# Interface swaps in a nanobody designed against a DUF4351 protein

The target is a DUF4351 domain-containing protein from Nostocales.

Target sequence: MKESVIYQDIVQKEAFKLISRLIKRRFGDIDESLVEQIRNLSAEQLEKLGEELLDFSEIADLVAWVEQQKEEK

Starting nanobody, numbered sequentially along the chain: QVQLVESGGALVQPGGSLRLSCAASGFTSELLADSWYRQAPGKEREWVAAINRGGSGTSYEDSVKGRFTISRDDARNTVYLQMNSLKPEDTAVYYCARRERVRGRTVTYWGQGTQVTVSS

All structures and all effects of sequence changes described here are computational predictions, not measurements.

## 1. Arg99Leu

Swapping Arg99 for leucine in the binder's CDR3 lowers computed binding relative to the starting design. Arginine forms salt bridges with target Glu58 and Asp61 and lies against Ala60 and Ala64. Leucine cannot pair with these acids, which probably explains the loss, although the variant's pose is too uncertain to assign contacts. The starting design remains the template, the best design so far, on which each trial is built and against which it is judged.

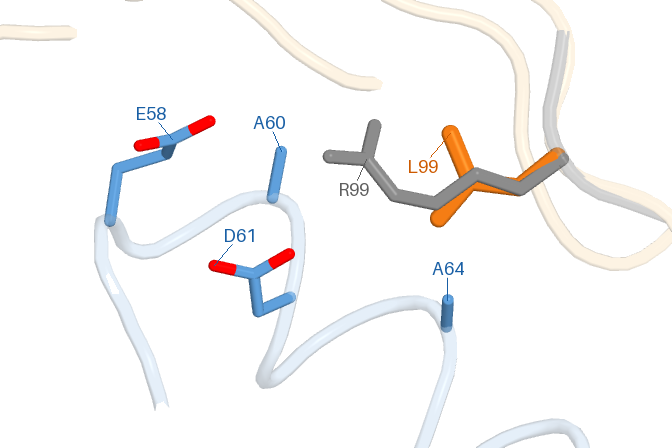
Arg99Leu laid onto the earlier design's pose, with the old side chain gray, the new one orange and target Glu58, Ala60, Asp61 and Ala64 blue. Throughout, dashed lines are the polar contacts of just the one model drawn; the text follows the consensus of the predictions, so the two can differ.

## 2. Gly57Ile

Gly57Ile, in CDR2, gives a large predicted gain. Glycine only grazes target Ser33 and Gln37, whereas isoleucine rests against the helical residues Leu34, Gln37 and Val63, probably burying a mostly nonpolar patch. Nearby, binder Ser59 trades its backbone hydrogen bond to target Asp31 for a side-chain one, and the backbone of binder Tyr60 bonds to the same aspartate. This variant becomes the template.

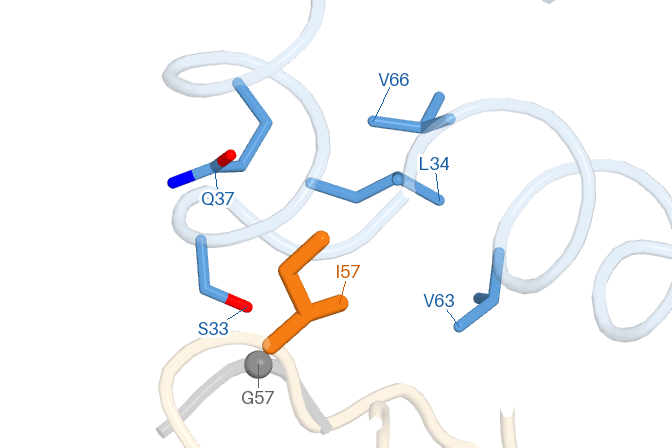
Gly57Ile with target Ser33, Leu34, Gln37, Val63 and Val66.

## 3. Asn52Gly

With Asn52Gly in CDR2, predicted affinity is essentially unchanged. The asparagine's hydrogen bond to target Glu67 disappears, and glycine hardly reaches the target. Neighbours may compensate: binder Arg53 gains a hydrogen bond to the Glu67 backbone, and Ile57 extends its contacts to target Val66 and Glu67. The swap is not kept.

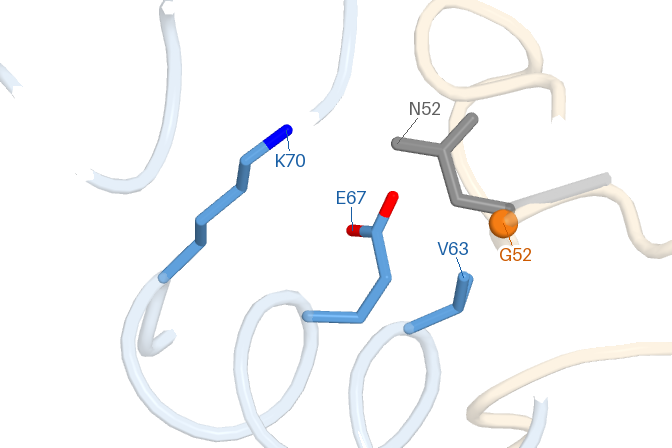
Asn52Gly with target Val63, Glu67 and Lys70.

## 4. Gly54Asp

The CDR2 variant Gly54Asp is predicted to bind more tightly. Glycine only brushes target Glu67, and aspartate has no consistent partner, so direct contacts do not explain the gain. A new hydrogen bond from binder Ser56 to target Gln37 suggests an indirect effect on the loop's shape. Asp54 joins Ile57 in the template.

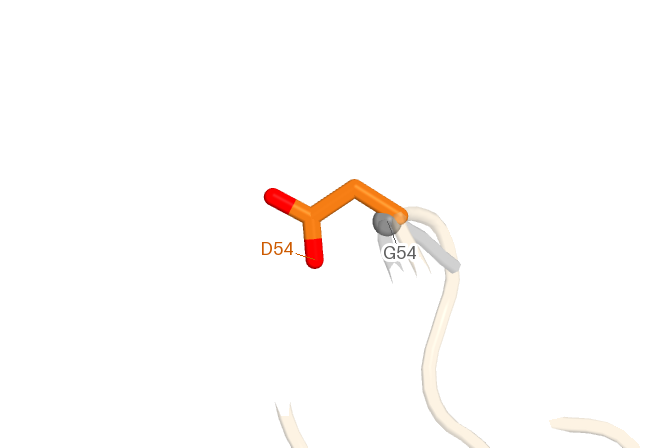
Gly54Asp, with no target residue close enough to be drawn.

## 5. Ser35Ile and Arg53Asp

Combining Ser35Ile in CDR1 with Arg53Asp in CDR2 sends computed binding sharply down. Ile35 settles against target Ala60, which serine scarcely reaches, while binder Arg99 loses its packing on Ala60 and Ala64. Asp53 replaces arginine's salt bridge to target Glu67 with a close approach of like charges, though it also pairs with target Lys73. Repulsion at Glu67 and crowding near Arg99 are both plausible causes, and this trial cannot separate them. Neither swap is kept.

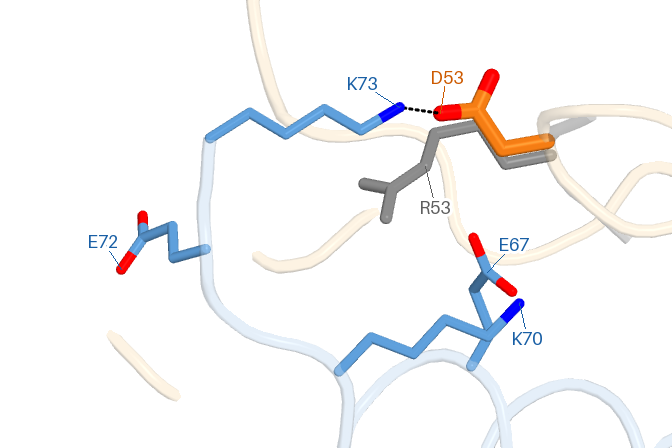
Arg53Asp with target Glu67, Lys70, Glu72 and Lys73.

## 6. Thr58Tyr

Thr58Tyr, in CDR2, makes a poorer predicted binder. Tyrosine preserves the backbone hydrogen bond to target Ser33 and adds packing there. However, binder Trp47 loses contact with target Ala60, and binder Ser56 and Gly104 lose their hydrogen bonds to Gln37 and Gln68, respectively. The ring may shift the binder at a cost that new packing on target Val63 and Val66 does not repay. Thr58 stays.

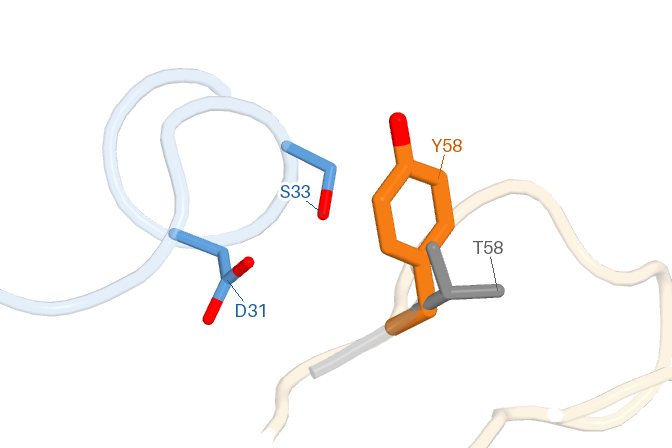
Thr58Tyr with target Asp31 and Ser33.

## 7. Arg53Lys and Ile57Phe

Together, the CDR2 swaps Arg53Lys and Ile57Phe produce a large predicted loss. In the template, Arg53 pairs with target Glu67 and Ile57 fits against Leu34, Gln37 and Val63; the variant cannot be placed reliably. Phenylalanine may be too bulky, or lysine a poor substitute for arginine, but neither can be blamed individually. The template stands.

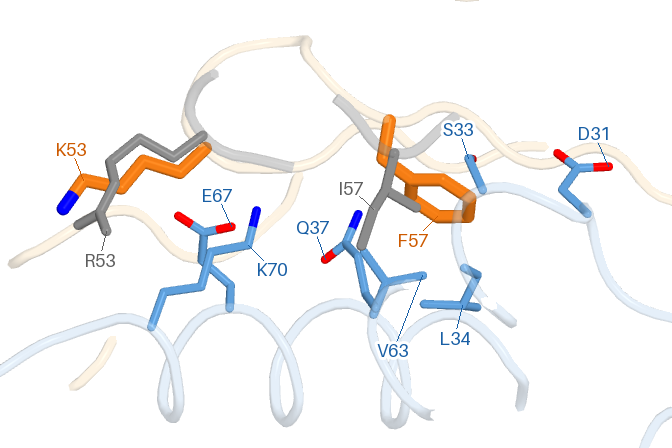
Ile57Phe and Arg53Lys with target residues including Leu34, Gln37, Val63 and Glu67.

## 8. Arg53Lys and Arg99Ile

Predicted affinity decreases when Arg53Lys is paired with Arg99Ile. Both new side chains retain their packing, Lys53 on target Glu67 and Ile99 on Ala60 and Ala64. The salt bridges to Glu67, Glu58 and Asp61 are gone, however, as is the hydrogen bond from binder Tyr37 to Glu58. Packing alone seems insufficient on this acidic surface, although each swap's share is unknown. Both arginines are retained.

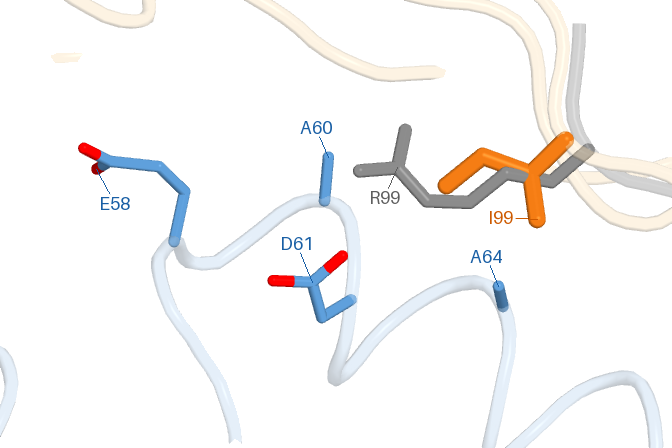
Arg99Ile with target Glu58, Ala60, Asp61 and Ala64.

## 9. Ile57His

The Ile57His variant is predicted to bind far more weakly. Histidine still touches target Leu34 and Val63, exchanges Gln37 for Asp31, and hydrogen-bonds to Ser33 and the Leu34 backbone. Meanwhile, binder Asn52, Thr58 and Ser59 lose their respective hydrogen bonds to target Glu67, Ser33 and Asp31. A polar ring apparently suits this patch less well than an aliphatic side chain and unsettles the rest of CDR2. The template keeps Ile57.

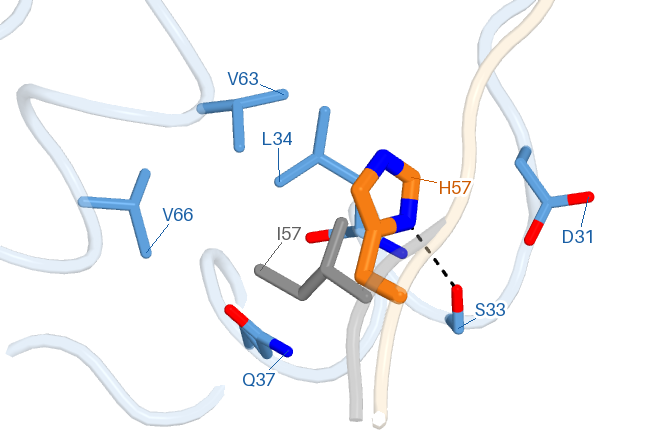
Ile57His with target Asp31, Ser33, Leu34, Gln37, Val63 and Val66.

## 10. Thr58His and Arg101Ser

Thr58His in CDR2 and Arg101Ser in CDR3 together leave computed binding about level. His58 keeps the bond to target Ser33, which is made through the binder's backbone. Arg101 lies against target Gln68 and bonds to its backbone, whereas serine bonds to its side chain. Both positions thus retain a polar link, which may be why the pair is tolerated. It is not carried forward.

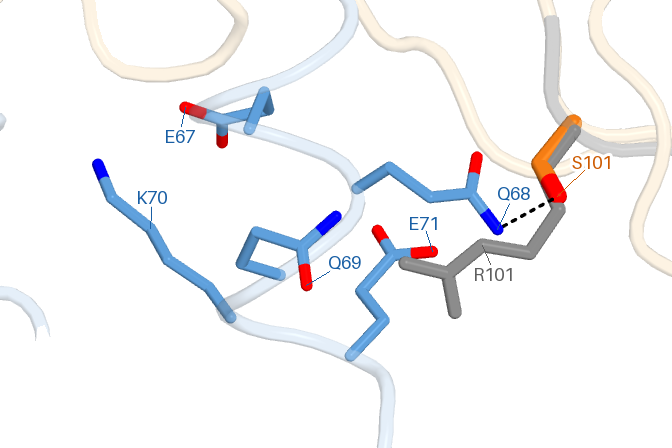
Arg101Ser with target Glu67, Gln68, Gln69, Lys70 and Glu71.

## 11. Arg101Ile

With Arg101Ile, predicted affinity decreases steeply. Isoleucine still rests on target Gln68, but its side chain cannot hydrogen-bond, and binder Gly104 also loses its backbone bond to that residue. Given the tolerance of serine in trial 10, position 101 appears to need polarity more than positive charge. Arg101 remains.

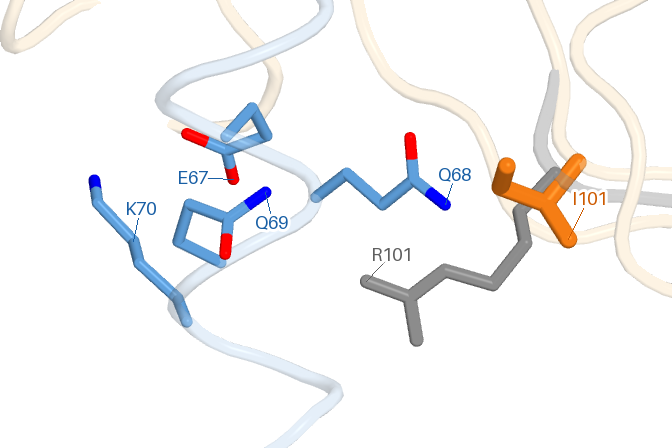
Arg101Ile with target Glu67, Gln68, Gln69 and Lys70.

## 12. Arg105Gly

The CDR3 swap Arg105Gly makes no appreciable difference to predicted binding. Arginine has only marginal contact with target Gln68, while glycine bonds to it through the backbone. Binder Gly104 and Thr106 lose their own bonds to Gln68, so the loop seems to exchange one arrangement for a comparable one. The template is unchanged.

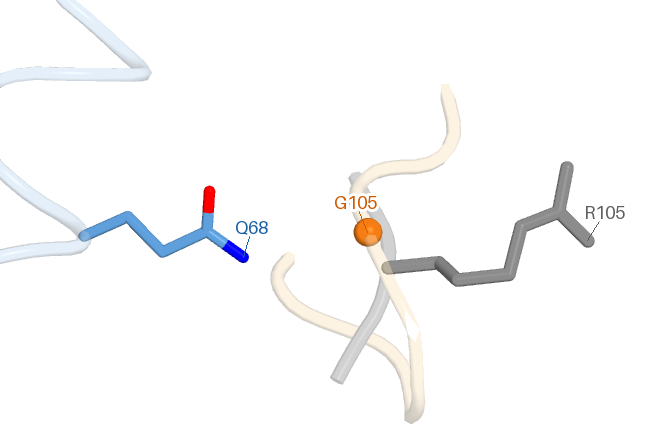
Arg105Gly with target Gln68.

## 13. Asn52Thr

A large predicted loss follows Asn52Thr. Threonine touches target Glu67 without reproducing asparagine's hydrogen bond, but that alone is an unlikely cause, since glycine is tolerated on the earlier template in trial 3. The branched side chain may instead displace its neighbours. Despite some new contacts elsewhere, binder Trp47 and Ala50 lose packing on target Glu58 and Ala60, and binder Ser56 switches from Gln37 to Lys70. The swap is discarded.

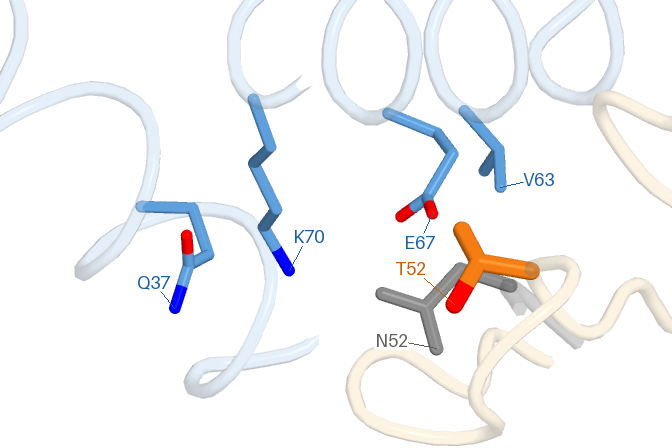
Asn52Thr with target Gln37, Val63, Glu67 and Lys70.

## 14. Ile57Phe and Ser59His

When Ile57Phe is combined with Ser59His, computed binding goes far down. The swaps replace the side chains that meet the target's Leu34 patch and Asp31, and no dependable pose shows what the new ones do. Phe57 is shared with trial 7, which makes it a suspect, but it is never tested alone. Neither swap is adopted.

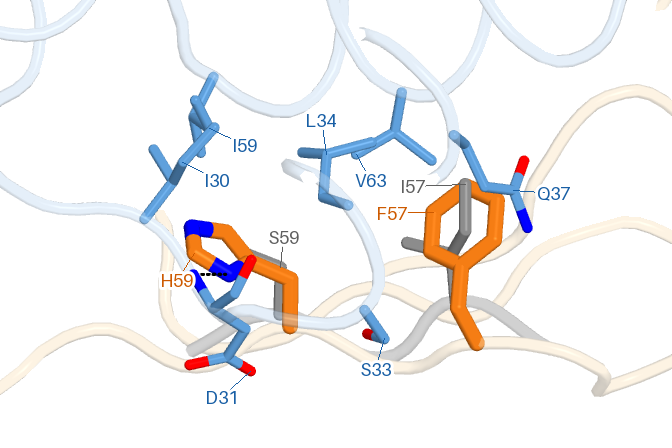
Ile57Phe and Ser59His with target residues including Asp31, Ser33, Leu34, Gln37 and Val63.

## 15. Leu31Ile

Leu31Ile, in CDR1, yields a comparable predicted binder. Either isomer only skims target Glu67, consistent with a peripheral position. Binder Gly104 and Thr106 lose their hydrogen bonds to target Gln68 at no evident cost. The template keeps leucine.

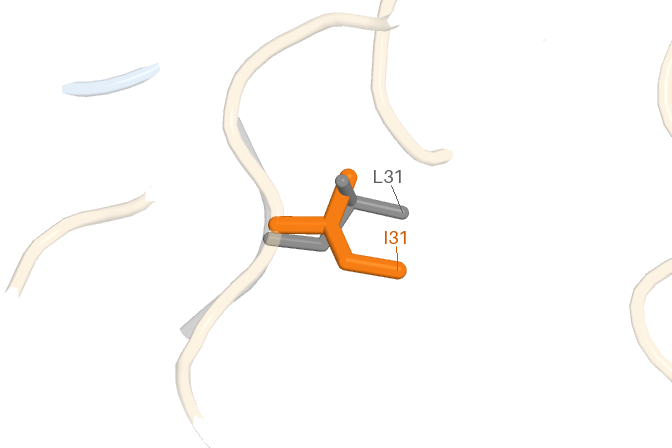
Leu31Ile, with no target residue near enough to be shown.

## 16. Ser29Asp and Glu30Arg

With Ser29Asp and Glu30Arg in CDR1, predicted affinity increases. Position 29 has no stable target contact before or after. Glu30 sits near the like-charged target Glu72, whereas Arg30 forms a salt bridge with it, lies against Gln68 and hydrogen-bonds to the backbones of Glu67, Gln68 and Lys70. Arginine suits this helix end, where backbone carbonyls tend to be exposed. Binder Asp54 also gains a salt bridge to target Lys70. The contacts point to the charge reversal, but the gain belongs to the pair, and both swaps enter the template.

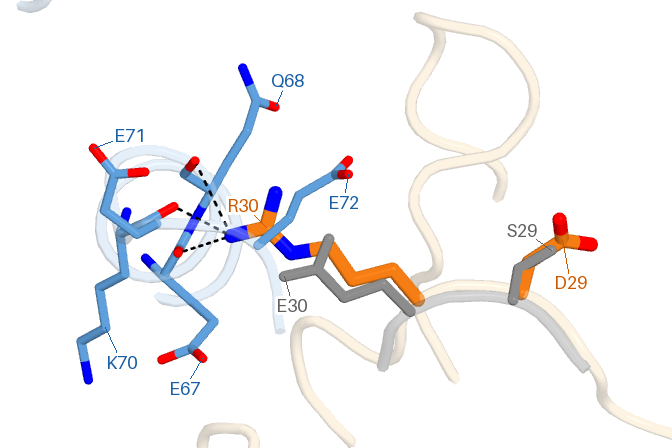
Glu30Arg and Ser29Asp with target Glu67, Gln68, Lys70, Glu71 and Glu72.

## The resulting design and the target's preferences

The best design carries Ser29Asp, Glu30Arg, Gly54Asp and Gly57Ile. It is predicted to bind far more tightly than the start, with a confidently modelled interface.

Final sequence: QVQLVESGGALVQPGGSLRLSCAASGFTDRLLADSWYRQAPGKEREWVAAINRDGSITSYEDSVKGRFTISRDDARNTVYLQMNSLKPEDTAVYYCARRERVRGRTVTYWGQGTQVTVSS

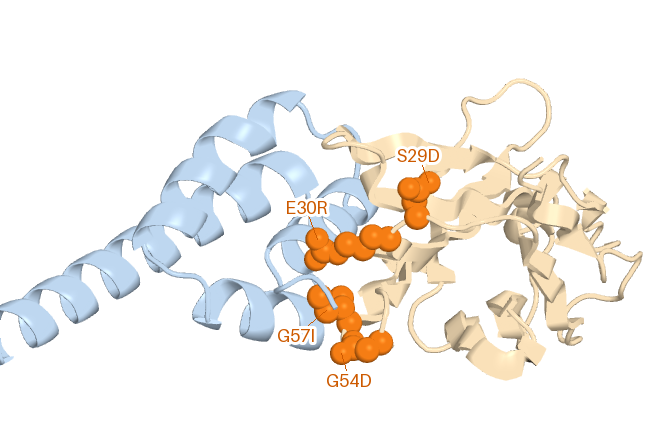
The final complex, with the target pale blue, the binder pale orange and side chains that differ from the start as orange spheres.

The predictions favor a nonpolar anchor combined with positive and polar groups facing an acidic surface. Binder Ile57 supplies the anchor against target Leu34, Gln37 and Val63, while binder Leu32, Ala33, Trp47 and Ala50 cover the helix running through Ala60 and Ala64. Arginine is favored at binder position 99, opposite target Glu58 and Asp61. Paired swaps also support it at position 53, beside Glu67, and at position 30, beside Glu72, the latter together with Asp29.

Around these contacts, the predictions favor Asp54, a hydrogen-bonding side chain at position 101 for target Gln68, and asparagine or glycine at position 52. Binder positions 31 and 105 tolerate the swaps tried. The changes to avoid are aliphatic residues at 99 or 101, threonine at 52, tyrosine at 58, histidine and probably phenylalanine at 57, and possibly an acid at 53.